# Editing a nanobody against a YgiT-type zinc finger domain protein

Target, a YgiT-type zinc finger domain protein from Pseudomonadota: MQKCEICGGREFRQEEVDDVFRVGSRYVLVEHIPATVCVQCGERSFDAATAESLRKRLNEGEQRSARKVELEVFAY

Starting nanobody, numbered sequentially along the chain: EVQLVESGGGLVQTGDSLRLSCAASGSIFARSAFAWFRQAPGKQRELVARVGSDDGTYYADFAKVRFTISRDTAKQTVYLQMSSLRPEDTAVYYCAVKVGFERYWGQGTQVTVSS

Predicted structure:
């Protein structure tokens, strides 16, 4: 039986999530990613097909339909 | 590169309070999920508390009453406030953050609670 690798919970929901990925020196926000979310602690996971698609698309560099947003960066 | 540095551990007495800090760099702090884990000698590492990017929190049963996780975005620091410490809380405490597909860990800070 599958359980959450972080908290050990056994209940999950499927939902779309937004997440930020580091590509070289850049950060890329990806919206509406299919994810499995632990009901107990909120930990997100992506199946292998989703992860592979994300890696491929993030590394292409030619997504001209993407919009850009600015992020402030603070050094401690 | 994501870096996490824990601090605030030490030797304390039963009943004392202690605040652990985790300084984070190289991540988008406000959009990242953070957690504290602990590992006592000869035992498996276990979750203590988690705070998500939405500021939602989760605590292990042993921590629900006595520990509080929080974050300070301006300082890019995550805290674990521990109260009413007991000898069984003795462990190395690790901060962790998930960025994309990977989880990053700090080096850990030792907490020792004497009776």
């Amino acid at each position: 039986m599958q359980k959450c690798e972080i908290c050990g919970g056994r209940e999950f929901r499927q939902e779309e999530v937004d997440d930020v990925f580091r590509v070289g020196s850049r950060y890329v926000l990806v919206e509406h990613i299919p994810a499995t979310v632990c009901v107990q602690c909120g930990e997100r996971s992506f199946d292998a097909a989703t992860a592979e698609s994300l890696r491929k698309r993030l590394n292409e560099g030619e997504q001209r339909s993407a919009r850009k947003v600015e992020l402030e960066v603070f050094a401690y | 590169e994501v870096q996490l540095v824990e601090s605030g551990g030490g030797l304390v007495q039963t009943g004392d309070s202690l605040r652990l800090s985790c300084a984070a760099s190289g991540s988008i702090f406000a959009r990242s999920a953070f957690a504290w884990f602990r590992q006592a000698p000869g035992k498996q590492r276990e979750l203590v508390a988690r705070v998500g990017s939405d500021d939602g929190t989760y605590y292990a049963d042993f921590a629900k009453v006595r520990f509080t996780i929080s974050r300070d975005t301006a300082k890019q620091t995550v805290y674990l406030q521990m109260s009413s410490l007991r000898p069984e809380d003795t462990a190395v405490y690790y901060c962790a953050v998930k960025v994309g597909f990977e989880r990053y860990w700090g080096q850990g800070t030792q907490v020792t609670v004497s009776s």

All structures and changes in binding described here were computed, and none was checked by experiment.

## G100T

The first design put threonine at G100, a CDR3 residue that grazed the target's V20, F21 and F46. The edit was predicted to be damaging. The nanobody could not be placed reliably, perhaps because a branched side chain needed more room than this position offered. The starting nanobody remained the parent sequence.

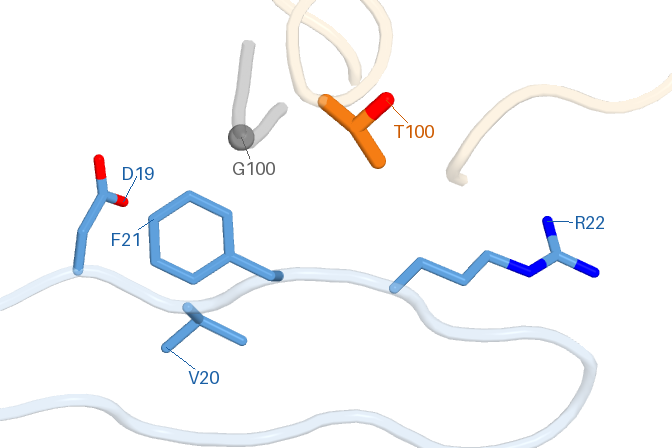
G100T near target D19, V20, F21 and R22, with the old side chain gray, the new one orange and target residues blue. Dashes in these pictures mark polar contacts in a single prediction; the discussion ignores those that don't recur across predictions.

## S32L

In CDR1, S32 had no lasting contact with the target. Replacing it with leucine was predicted to be advantageous, and this design became the parent sequence. L32 lightly touched target V20, and the nanobody's G100 gained a backbone-to-backbone hydrogen bond with that residue, while its R103 lost contact with target I6. The leucine may have helped settle the loops against the strand carrying V20.

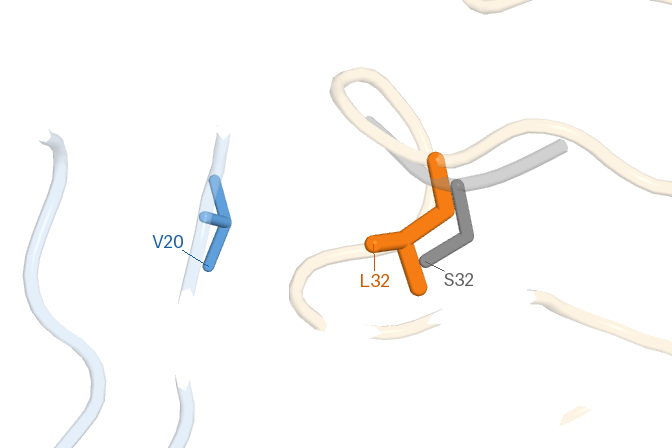
S32L beside target V20.

## S27M and R103L

This design changed S27, a CDR1 residue that did not engage the target, and R103 in CDR3, which formed a salt bridge with target E43. The pair was predicted to be severely damaging and was dropped. No dependable binding arrangement emerged. Leucine's inability to pair with a carboxylate was a plausible cause, although the methionine could have contributed.

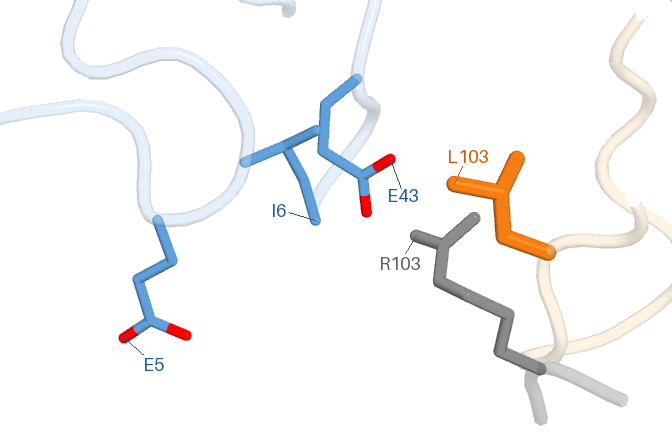
R103L with target E5, I6 and E43.

## I28E and Y58E

Glutamate replaced both I28 in CDR1, which rested against target V20, Y27 and L71, and Y58 in CDR2, which covered target C7, Q40 and C41 and hydrogen-bonded to Q40. The prediction was strongly damaging, so neither edit was kept. The complex was too uncertain to inspect, but either edit could have imposed a cost by putting charge where a largely nonpolar side chain had been.

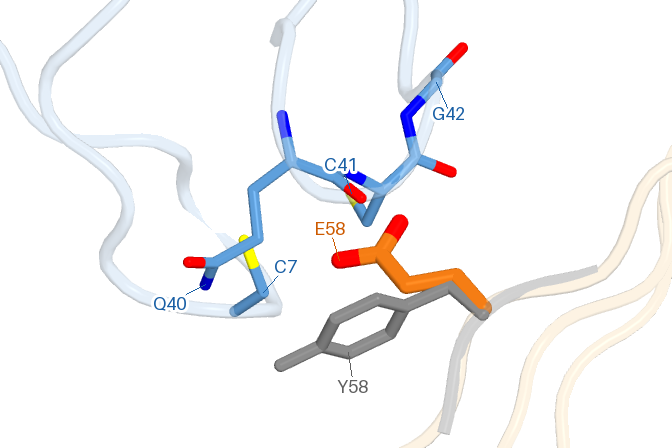
Y58E, overlaid on the parent's pose, with target C7, Q40, C41 and G42.

## R31L, L32F and R103Y

The nanobody's R31 lay against target V20, L32 brushed the same valine, and R103 paired with target E43. Editing all three was predicted to be highly damaging, and the parent sequence stood. The model found no trustworthy placement. Added bulk near the valine and loss of the salt bridge were both possible explanations.

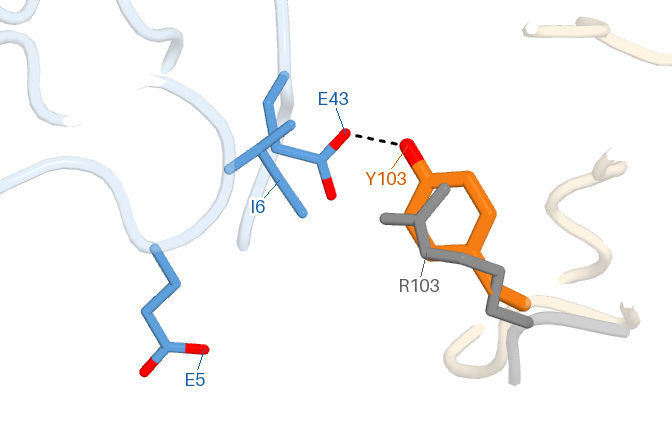
R103Y with target E5, I6 and E43.

## I28Y, F101L and R103K

Here the edits fell on I28, next to target V20, Y27 and L71; on R103, the partner of target E43; and on F101, whose CDR3 ring nestled among target F21, F46, A51, L54 and R55. This design was predicted to be very damaging and was set aside. Its position on the target was unresolved. Although lysine kept the charge and leucine stayed hydrophobic, shape may also have mattered, and no single edit could be blamed.

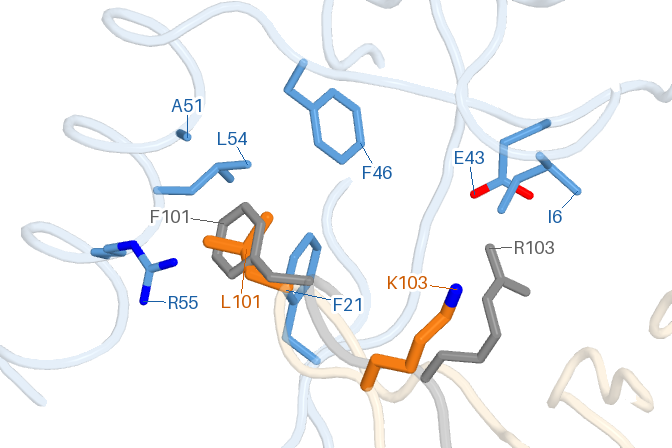
F101L and R103K with target I6, F21, E43, F46, A51, L54 and R55.

## Y58W

Tryptophan replaced the nanobody's Y58, which lay over target C7, Q40 and C41 and hydrogen-bonded to the glutamine. On its own, this edit was predicted to be severely damaging, and tyrosine was retained. No reliable complex was obtained. Aromatic character was apparently not enough: the site probably favored tyrosine's size, its hydroxyl, or both.

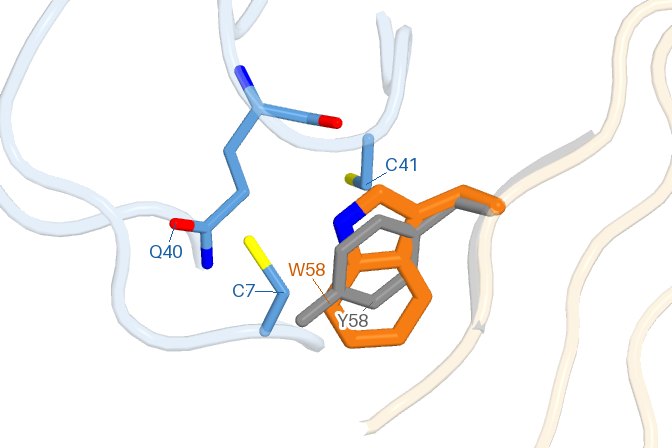
Y58W, overlaid on the parent's pose, with target C7, Q40 and C41.

## R31L

The nanobody's R31, in contact with target V20, was next changed alone. Leucine was predicted to be damaging and was not adopted. L31 still met the valine, but R50 in CDR2 no longer pressed against target G42. The local contacts did not explain the result, though they showed that a hydrophobic neighbor need not favor a more hydrophobic side chain.

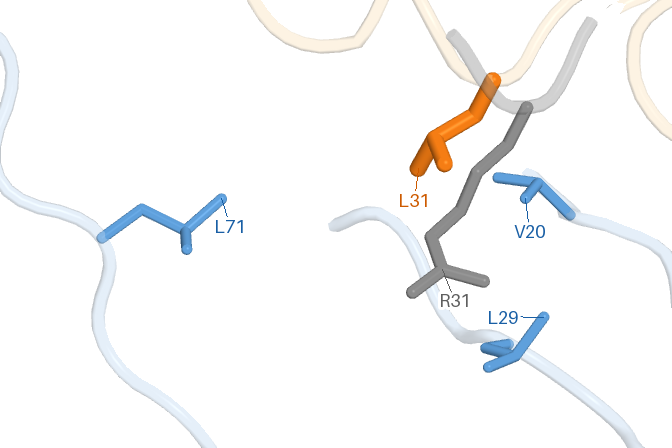
R31L with target V20, L29 and L71.

## V99H

V99 in CDR3 made glancing contact with target V20, R22 and Y27. The prediction for histidine was damaging, leaving the parent sequence unchanged. H99 did form a hydrogen bond to the backbone of target V20. That bond may have been too little to pay for fitting a larger, polar ring into the space.

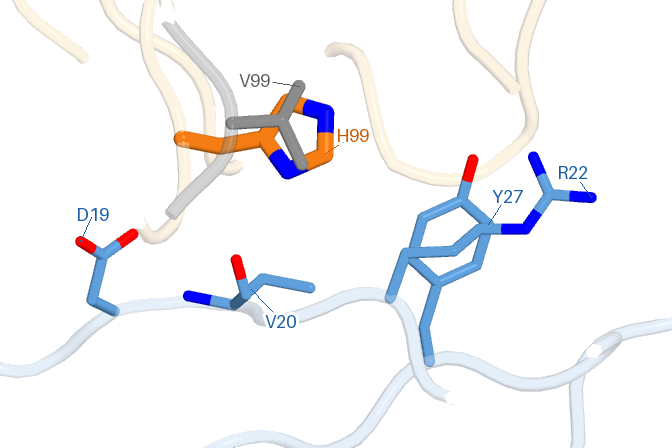
V99H with target D19, V20, R22 and Y27.

## G100P, F101L and R103Y

These CDR3 edits replaced G100, hydrogen-bonded to the backbone of target V20; F101, seated in the pocket around target F21 and F46; and R103, paired with target E43. Together they were predicted to be highly damaging and were discarded. The binding geometry was left uncertain. Proline restricts the backbone and lacks an amide hydrogen, but the lost ring and charge could equally have mattered.

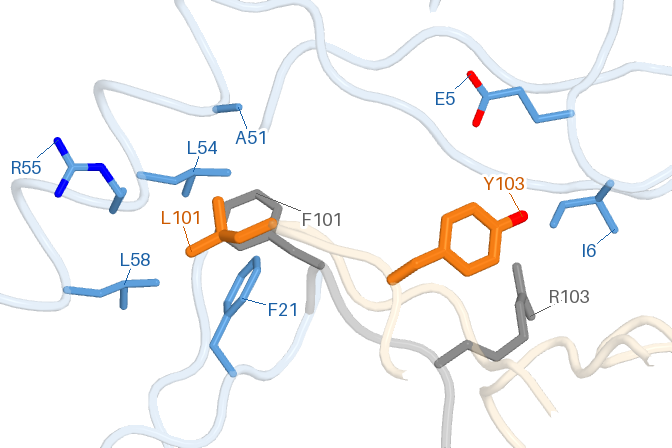
F101L and R103Y with target E5, I6, F21, A51, L54, R55 and L58.

## D54P

D54 in CDR2 made no consistent contact with the target. Proline there was predicted to be strongly damaging, so aspartate stayed. The design had no credible docked structure. Lost contacts could not account for this, but proline may have distorted the loop that carried the nanobody's R50 and Y58.

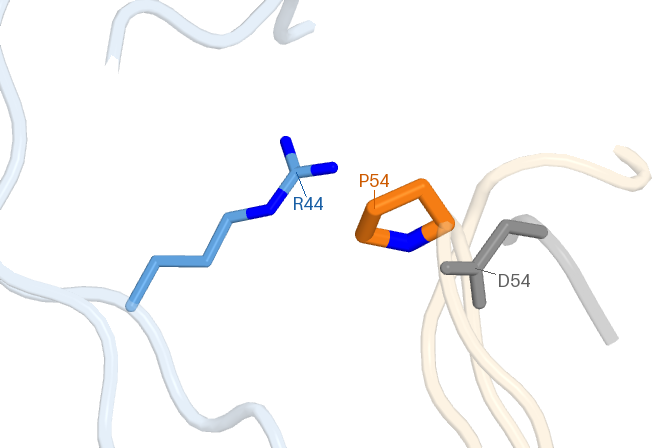
D54P near target R44.

## R103N

This design changed only the nanobody's R103, the salt-bridge partner of target E43. Asparagine was predicted to be severely damaging and was rejected. The nanobody could no longer be positioned with confidence. Because the edit stood alone, it pointed to the importance of the arginine itself, probably for its charge and reach.

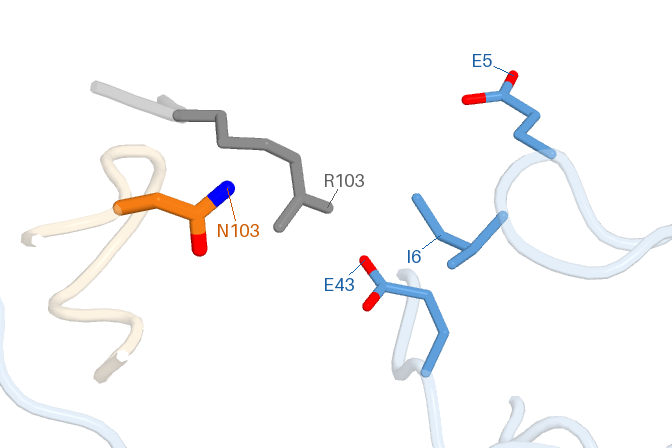
R103N with target E5, I6 and E43.

## R31T, V99L and R103Y

In the parent sequence, R31 touched target V20, V99 skimmed target V20, R22 and Y27, and R103 paired with target E43. The combined edits were predicted to be damaging and were not carried forward.

T31 only brushed the valine, L99 kept the same light contacts, and Y103 lay against target E43 and hydrogen-bonded to it. The nanobody's K98 gained packing with that glutamate, and its V2 gained a backbone hydrogen bond to target Y27. However, nanobody L47 lost contact with target C7, R50 its packing with G42, and Y58 its hydrogen bond to Q40. A complex could thus be modelled without the arginine, but these losses may have outweighed the gains.

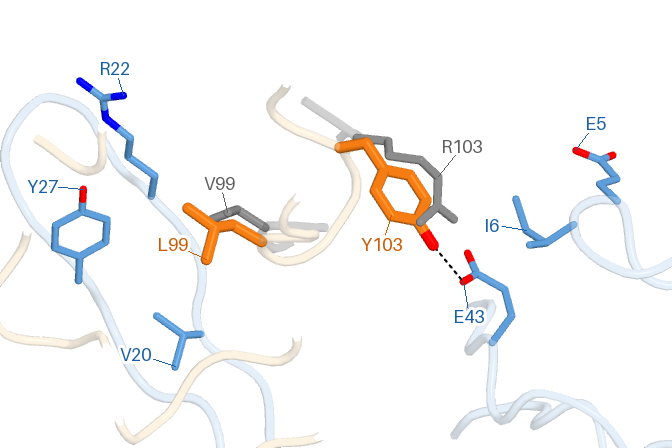
R103Y and V99L with target E5, I6, V20, R22, Y27 and E43.

## I28Y, K98V and V99M

The nanobody's K98 formed a salt bridge with target E43 and a hydrogen bond to the backbone of target R44. It was edited along with I28, beside target V20, Y27 and L71, and V99, loosely touching target V20, R22 and Y27. The set was predicted to be damaging, and the parent sequence was kept.

Y28 preserved the isoleucine's contacts and M99 settled against target V20 and Y27, but V98 only grazed target D19, E43 and R44. The nanobody's G100 gained backbone hydrogen bonds to target D19 and R44. Its L32 gained packing with target V20 as R31 lost it, and its L47 left target C7. Losing the lysine's polar interactions was a likely cost, though it was not tested separately.

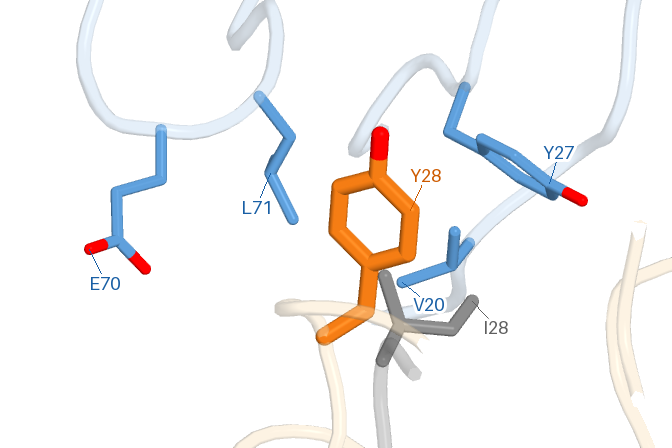
I28Y with target V20, Y27, E70 and L71.

## S27Y and S53G

S27 in CDR1 had no regular partner on the target, and S53 in CDR2 lightly touched target R44. These edits were predicted to be tolerated, with essentially no change, so the parent sequence stayed. The new tyrosine reached target V73, while G53 lost touch with the target. The effects may both have been small, or may have cancelled.

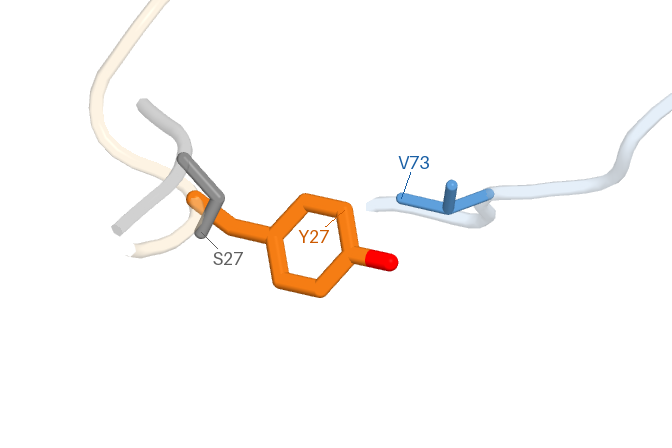
S27Y beside target V73.

## F101Q

Glutamine replaced the nanobody's F101, which sat among target F21, F46, A51, L54 and R55. This edit was predicted to be damaging and was dropped. Of that pocket, Q101 contacted only F46. Elsewhere, nanobody V2 gained a backbone hydrogen bond to target Y27, and K98 gained packing with target E43. A flexible polar side chain was probably a poor substitute for a ring in this mostly hydrophobic hollow.

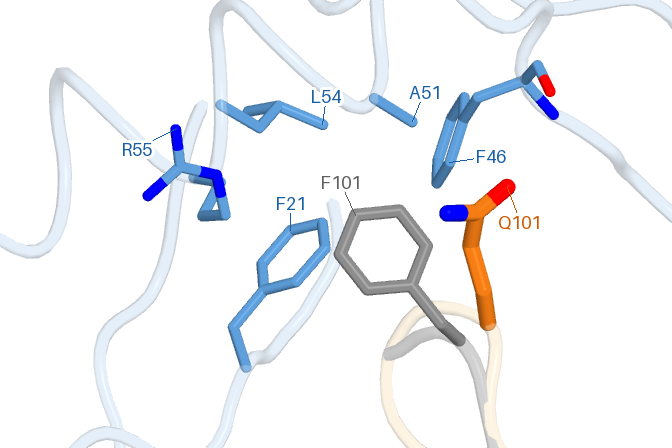
F101Q with target F21, F46, A51, L54 and R55.

## I28V and S53N

This design shortened the nanobody's I28, which touched target V20, Y27 and L71, and enlarged S53, which skimmed target R44. The pair was predicted to be advantageous and became the parent sequence. V28 kept target V20 and Y27 but gave up L71, and N53 made firmer contact with target R44. That closer fit may have helped, although the credit could not be divided between the edits.

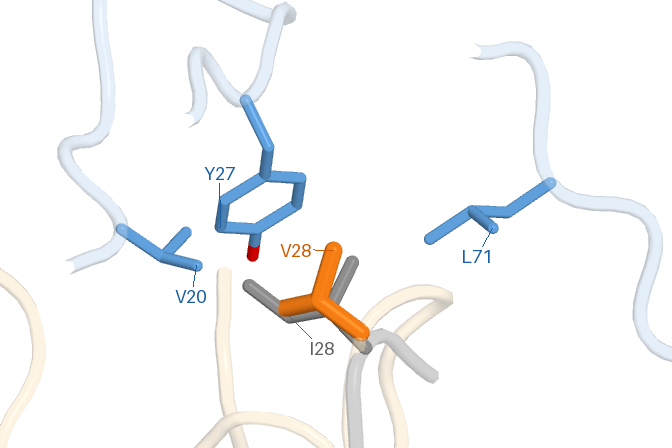
I28V with target V20, Y27 and L71.

## G26V, F29I and G56S

None of G26 and F29 in CDR1 or G56 in CDR2 had a persistent target contact in the parent sequence. Changing them together was predicted to be advantageous, and all three edits were kept. V26 rested against target Y27, and the nanobody's N53 gained a hydrogen bond to target D19. I29 and S56 remained out of contact. The added packing and hydrogen bond offered a plausible explanation, but indirect effects on loop shape were also possible.

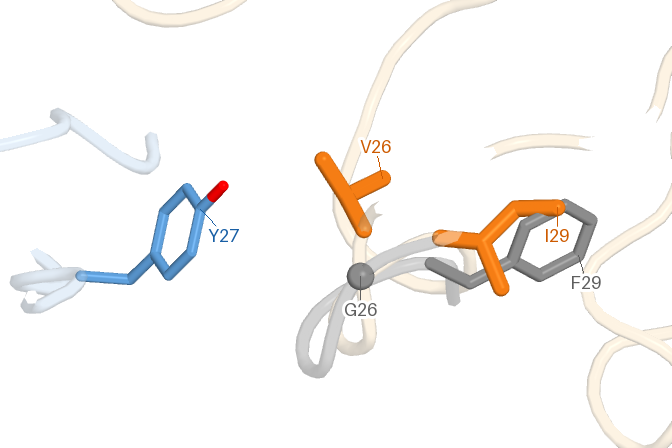
G26V and F29I with target Y27.

## The final design

The best design carried G26V, I28V, F29I, S32L, S53N and G56S. It was predicted to bind far better than the starting nanobody, with moderate confidence in the modelled interface.

Final sequence: EVQLVESGGGLVQTGDSLRLSCAASVSVIARLAFAWFRQAPGKQRELVARVGNDDSTYYADFAKVRFTISRDTAKQTVYLQMSSLRPEDTAVYYCAVKVGFERYWGQGTQVTVSS

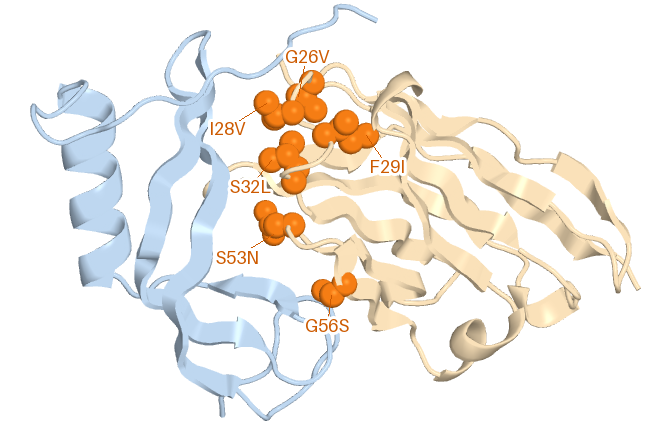
The final complex, with the target pale blue, the nanobody pale orange and side chains that differ from the start as orange spheres.

## What the target favored

The predictions favored keeping the original core. The nanobody's F101 supplied an aromatic ring for the pocket of target F21, F46, A51, L54 and R55. Its R50, K98 and R103 surrounded target E43 with long, positive side chains, with R50 and K98 also hydrogen-bonding to the nearby target backbone. Its Y58 suited target C7, Q40 and C41, while framework residues F37 and L47 covered target I6. Glycine at nanobody position 100 allowed backbone pairing with target V20.

The predicted gains came from edits in CDR1 and CDR2. The favored design had aliphatic side chains at nanobody positions 26, 28 and 32 against target Y27 and V20, and asparagine at 53 beside target D19 and R44. Only S32L was shown to help on its own.

The predictions argued against removing positive charge around target E43 and against making the nanobody's F101 polar. They also disfavored leucine at nanobody position 31, proline at 54, tryptophan at 58, histidine at 99 and threonine at 100. Throughout, a new contact was no guarantee of better predicted binding, especially when established ones were lost.